The starting design was an 86-residue helical minibinder, modelled with its second and third helices lying against a mostly helical face of a GatB/Yqey domain protein from Strongyloidea.

Target: MENPPLSRFVELCADRVKNTGTKEFVAWMKELKMMMQRSKAVYPPEDPEFAKQFMKIVEFYVNGRITKLRALETMRGFLSKLQDAEQFLDENNFWRITDEAAIDKMVEEVLAKNEKLLEKALAGHAKSLTRLRNLVVDTSMKRIDIQQAETAVMARLTKMKDVSR

Starting binder: SASAAIAALLAFFEGFGSPSDVEELEEMLAALKEFADKVLQRYFDDDDDDGSEEEEEEMEEFIELFAQYLEELRELLREAAEEEQQ

Modelled complex:
Amino acid sequence: MENPPLSRFVELCADRVKNTGTKEFVAWMKELKMMMQRSKAVYPPEDPEFAKQFMKIVEFYVNGRITKLRALETMRGFLSKLQDAEQFLDENNFWRITDEAAIDKMVEEVLAKNEKLLEKALAGHAKSLTRLRNLVVDTSMKRIDIQQAETAVMARLTKMKDVSR
Amino acid sequence: SASAAIAALLAFFEGFGSPSDVEELEEMLAALKEFADKVLQRYFDDDDDDGSEEEEEEMEEFIELFAQYLEELRELLREAAEEEQQ
Repeated sequence: MENPPLSRFVELCADRVKNTGTKEFVAWMKELKMMMQRSKAVYPPEDPEFAKQFMKIVEFYVNGRITKLRALETMRGFLSKLQDAEQFLDENNFWRITDEAAIDKMVEEVLAKNEKLLEKALAGHAKSLTRLRNLVVDTSMKRIDIQQAETAVMARLTKMKDVSR
Repeated sequence: SASAAIAALLAFFEGFGSPSDVEELEEMLAALKEFADKVLQRYFDDDDDDGSEEEEEEMEEFIELFAQYLEELRELLREAAEEEQQ
């Protein structure tokens, strides 16, 4: 009937908290709680290996090596199949894309494939902008930060308006 | 509140005096973990979820102190075990 002790989970994480900072550790314990509750899994996890991989995911996020959405998806997947976080991210090429030229190229490809949404976004429809931003993030497999995607989409749209005038 | 929890943690640690043998240190470590578990469970089981930044900062301080005391007690245990071996 009793859940595993939270003190035990914190103990398993403690040596790595210096790598993430305590603020992010507390925040991500809350994310993990919500995620496990939605999956009807017992919180906290008992497996010491899970605590290790959880902290590695949080560290990669804190250090800017993966996006928040990628961290959440990876952690969610590890609830079902625990893996080595670095190896998993490497094998699937899930590391964050930060290069502006690569992001711009992805934006151009998404816009070219979505002419109807592009027309609406150029006309100022906010919902169409949001959909294009989300398509950029999803096409990148959540490797592009959502705010950077939005910024890049908006910059491209502004450039397209200026040339047509 | 977490500020009350921090004060209780400090008082808890001082309440054990200066234990020096392995059995006393193991009892202190177990008691520390049981105390911390009650504090952590209360904070993370709160479904209300409108905790303030003040409560968050206090929990951060609590976790830092808990981790620090864990390390200190384990070092004291290691030293005590080595002395009993001699």

All structures here, and the effect of every substitution, were computed rather than measured.

On binder helix 2, Asp37 hydrogen-bonded to the backbone of target Leu6 and Ser7, while Leu40, Tyr43 and Phe44 covered a surface including target Leu6, Val10, Met29 and Lys30. Helix 3 ran from target Thr22 and Phe25 toward Glu11.

The first trial was Y43F+D46P+R74Q. Binder Tyr43 had hydrogen-bonded to target Lys30, Asp46 had grazed target Lys33, and Arg74 had formed a salt bridge with target Glu11. The predicted outcome was a loss of binding. Phe43 lay against target Val26 and Lys30 without the hydrogen bond, Pro46 met target Gln37, and Gln74 made only a hydrogen bond to Glu11. Weaker polar pairing may have been responsible.

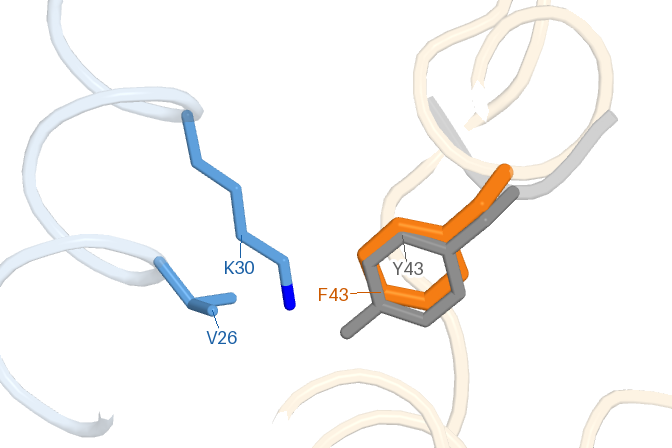
Y43F beside target Val26 and Lys30, with the old side chain gray, the new one orange and target residues blue. Only one of the repeated predictions is pictured each time, with dashes for its possible hydrogen bonds; only those that persist from model to model count as bonds in the text.

Next, A67I changed a helix 3 alanine that just reached target Ala14. Predicted affinity fell sharply. The binder could not be placed reliably, perhaps because a branched side chain needed more room than the gap allowed.

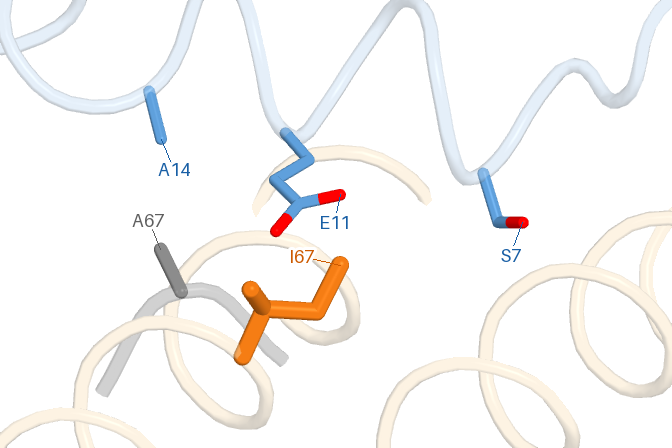
A67I overlaid on the earlier pose, near target Ser7, Glu11 and Ala14.

A36G+D46E+D47E involved three marginal contacts: Ala36 with target Ser7, and both loop aspartates with target Lys33. The modelled grip held about steady. Only Glu46 still brushed the target, suggesting that these side chains contributed little, and the starting design remained the incumbent.

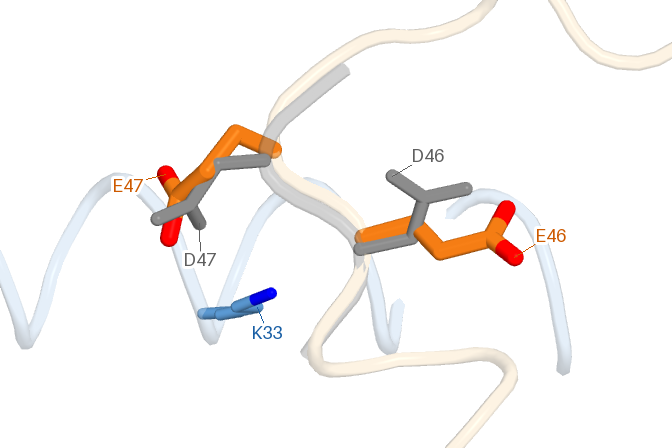
D46E and D47E with target Lys33.

E60Q removed the charge from a helix 3 residue resting on target Thr22 and Lys23. This binder was predicted to underperform the incumbent badly. No dependable pose emerged, so contacts could not explain why so small a change mattered.

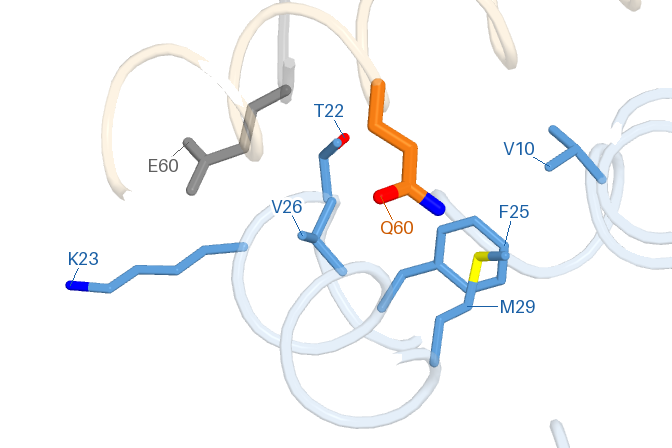
E60Q overlaid on the earlier pose, near target Thr22, Lys23 and Val26.

K33M replaced the binder lysine that had a salt bridge to target Glu11 and a backbone hydrogen bond to Ser7. Predicted binding improved, and this became the incumbent. Met33 kept the backbone bond and settled against target Ser7, Arg8 and Glu11. Its flexible nonpolar chain probably packed well enough to outweigh losing both that salt bridge and one between binder Glu56 and target Lys30.

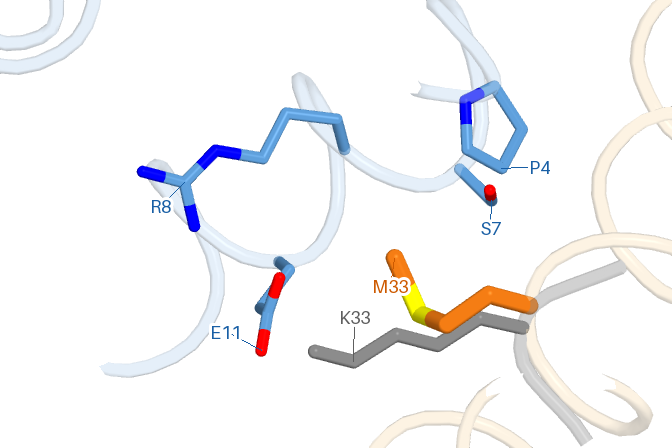
K33M with target Pro4, Ser7, Arg8 and Glu11.

L40K+F44M+I63T altered three hydrophobic contacts: Leu40 on target Leu6, Ser7 and Val10, Phe44 on target Leu6, Val26, Met29 and Lys30, and Ile63 on target Thr22 and Phe25. The computed result was a large loss of binding, with no trustworthy pose. Putting charge and polarity into this greasy patch was a likely cause.

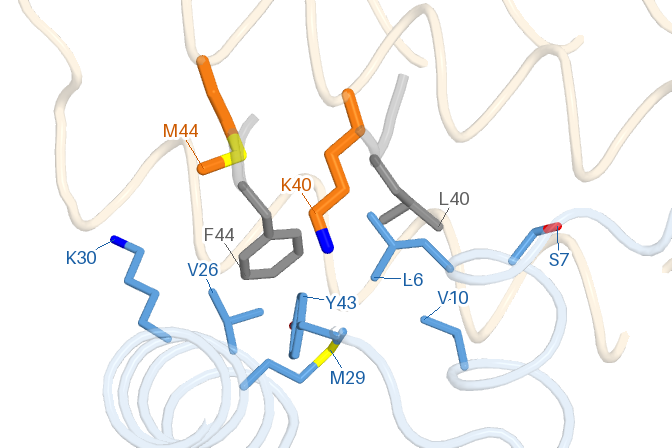
L40K and F44M overlaid on the earlier pose, near target Leu6, Val10, Val26 and Met29.

D37H exchanged the aspartate that touched target Pro4 and bonded to the backbone of Leu6 and Ser7. Expected affinity dropped steeply, and placement became uncertain. Aspartate suits the exposed backbone amides at the start of a helix, and histidine alone apparently could not make up for it.

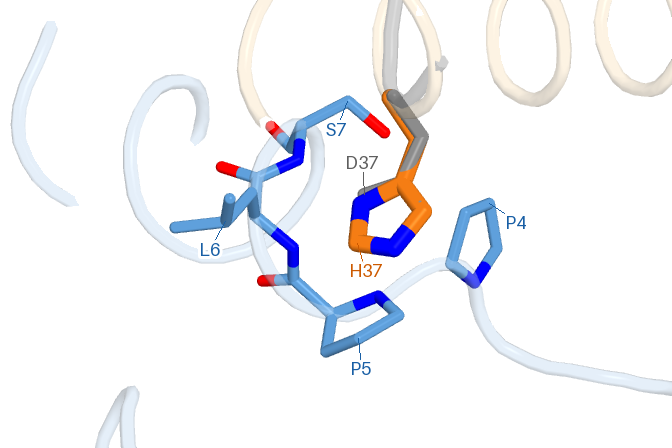
D37H overlaid on the earlier pose, near target Pro4 through Ser7.

In A36S+L40T+D47E, Ala36 had skimmed target Ser7, Leu40 had covered target Leu6, Ser7 and Val10, and Asp47 had, in this incumbent, paired with target Lys33. The predicted hold loosened greatly, leaving no reliable pose. Since D47E had been tolerated earlier, the shorter, polar Thr40 was a natural suspect, though it was not tested alone.

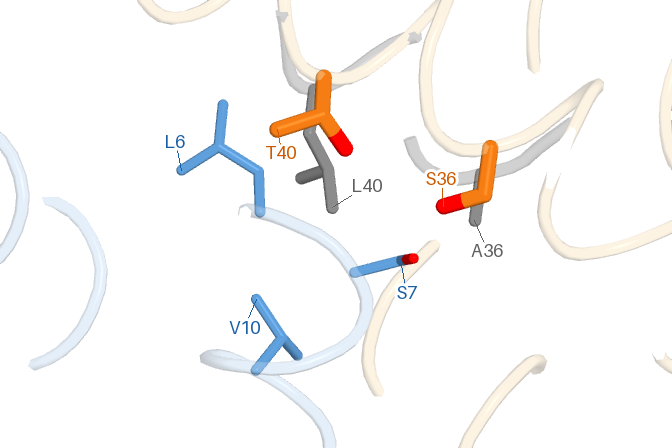
A36S and L40T overlaid on the earlier pose, near target Leu6, Ser7 and Val10.

A67G removed the methyl group that grazed target Ala14. The variant roughly matched the incumbent in predicted binding and was not kept. Gly67 made no consistent contact. Taken with A67I, this suggested that smallness mattered more here than the contact itself.

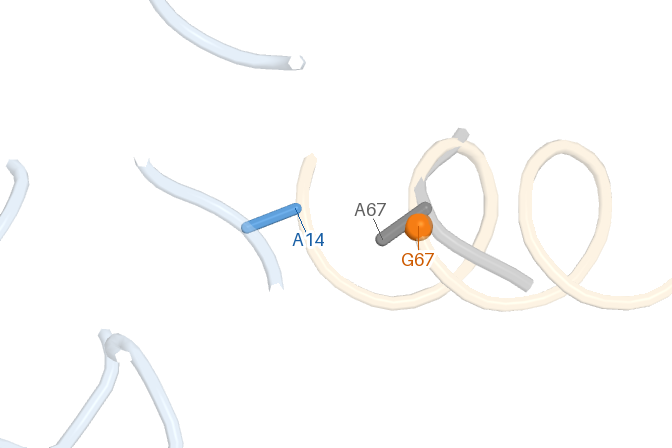
A67G with target Ala14.

Y43V+E64M+R74M replaced the binder's hydrogen-bond partners for target Lys30 and Thr22 and its salt-bridge partner for Glu11. Modelled binding was greatly weakened. Val43 lost steady contact, both methionines scarcely reached the target, and binder Leu40 came off target Val10. These sites seemed to need polar groups with enough reach.

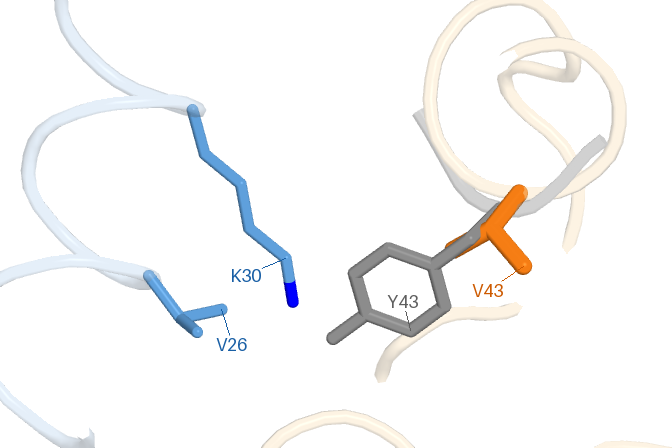
Y43V with target Val26 and Lys30.

D37S shortened the residue bonded to the backbone of target Leu6 and Ser7. The prediction was a loss of binding. Ser37 touched target Pro5 and kept only the Leu6 bond, so it probably gave up an anchor without adding enough packing in return.

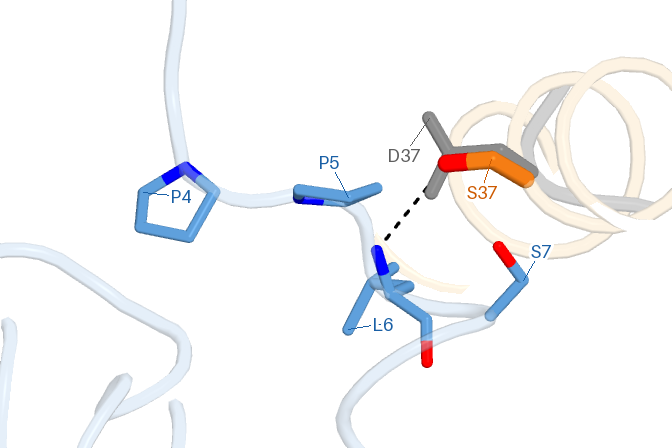
D37S with target Pro4 through Ser7.

E60V put a small hydrophobic residue where glutamate had met target Thr22 and Lys23. Computed affinity plunged, and no pose could be trusted. As with E60Q, the glutamate appeared hard to replace in an otherwise unchanged binder.

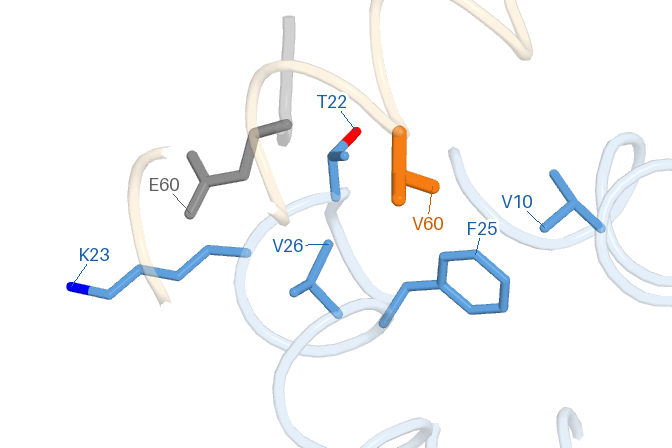
E60V overlaid on the earlier pose, near target Thr22, Lys23 and Val26.

M33Q swapped the methionine lying across target Ser7, Arg8 and Glu11 for a polar residue of similar length. The binder's hold was predicted to loosen markedly. Gln33 kept the backbone bond and hydrogen-bonded to Glu11, but the packing vanished, and binder Tyr43 left target Val26. This supported nonpolar packing as methionine's contribution.

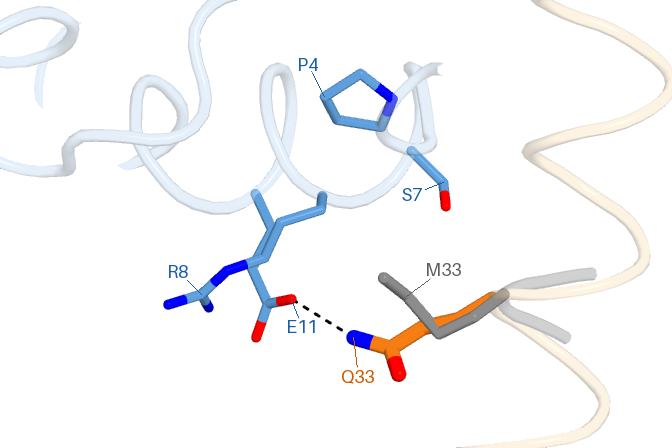
M33Q with target Pro4, Ser7, Arg8 and Glu11.

E64D trimmed one carbon from the side chain that touched and hydrogen-bonded to target Thr22. Predicted binding was about level with the incumbent, which stayed. Asp64 preserved both interactions, so either acid apparently had the reach.

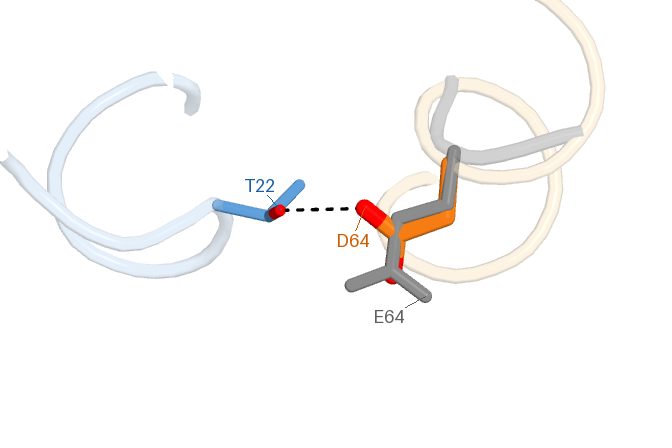
E64D with target Thr22.

E34H+D47E+E60V changed Glu34, which brushed target Pro4, Asp47, which paired with target Lys33, and Glu60, which rested on target Thr22 and Lys23. Computed binding improved, and all three were carried forward. His34 grazed target Met1 and Pro4, Glu47 had no steady partner, and Val60 added target Val26 to the old contacts. Binder Arg74 also gained a salt bridge to target Asp15. Because E60V alone had fared so poorly, its effect evidently depended on its companions, though their sparse contacts did not show why.

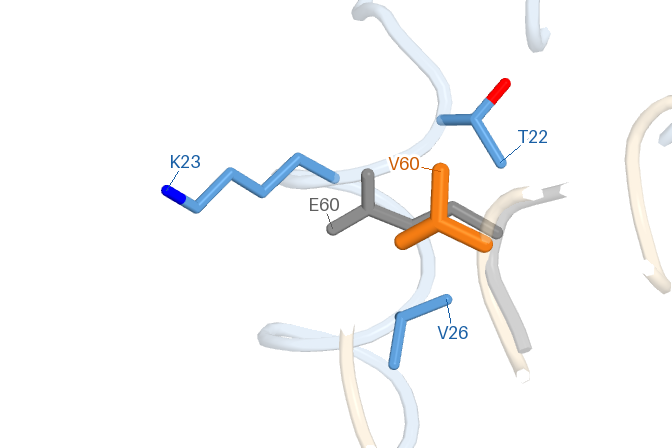
E60V with target Thr22, Lys23 and Val26.

D37R+F44D+E64L replaced the aspartate on the target's Leu6 and Ser7 backbone, the ring on target Val26, Met29 and Lys30, and the glutamate on target Thr22. The outcome was a large predicted loss, with no credible pose. Burying an acid in place of Phe44 was plausibly costly, although the other substitutions also removed hydrogen-bonding carboxylates.

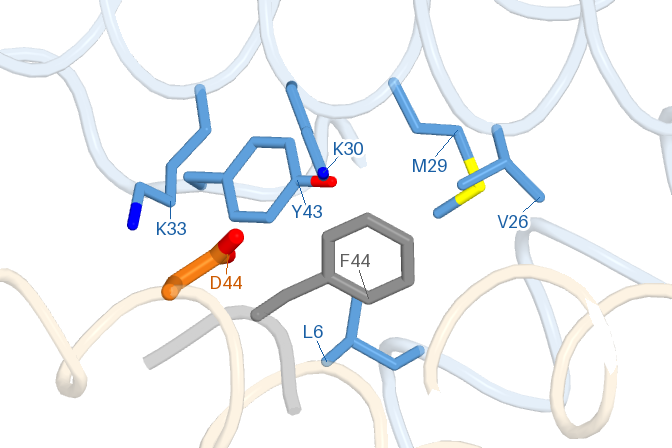
F44D overlaid on the earlier pose, near target Leu6, Val26, Met29 and Lys30.

D37H+D45M+L70V changed that same backbone-bonding aspartate, along with Asp45, which skimmed target Lys33, and Leu70, which leaned on target Glu11. Predicted affinity climbed, making this the incumbent. His37 kept the bond to target Leu6 and lay against Pro4, Pro5 and Leu6. Met45 reached the target's Leu6 and Tyr43, and Val70 stayed on Glu11, while binder Val60 and Arg74 lost their recently gained contacts. Extra packing around target Leu6 may have made histidine acceptable, but the background had also changed since D37H was tried alone.

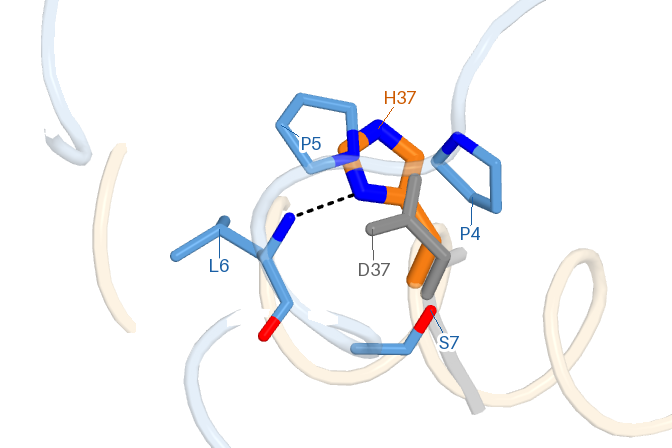
D37H with target Pro4 through Ser7.

That design was the best overall, carrying K33M+E34H+D37H+D45M+D47E+E60V+L70V, and was predicted to bind far better than the start.

Final binder: SASAAIAALLAFFEGFGSPSDVEELEEMLAALMHFAHKVLQRYFMDEDDDGSEEEEEEMVEFIELFAQYVEELRELLREAAEEEQQ

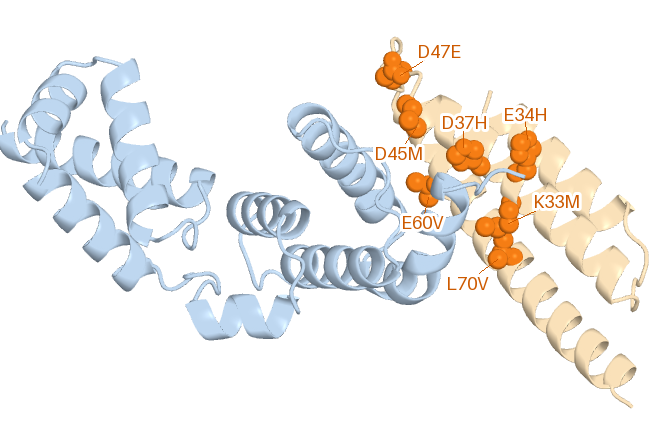
The final complex, with the target pale blue, the binder pale orange and side chains that differ from the start as orange spheres.

For this target, the predictions favored a hydrophobic center, with binder Leu40, Phe44, Ile63 and Phe66 covering target Leu6, Val10, Phe25, Val26 and Met29, possibly helped by Met45. The clearest single preference was methionine over lysine or glutamine at binder position 33. Around that center, they favored keeping polar partners: binder Tyr43 for target Lys30, either acid at 64 for target Thr22, and Arg74 for target Glu11, although most of this evidence came from combined substitutions.

They disfavored bulk at binder position 67 and charged or polar replacements in the center. Binder positions 37 and 60 depended on context: aspartate and glutamate beat every single substitution tried, while histidine and valine were favored only alongside other changes and are best carried over together with them.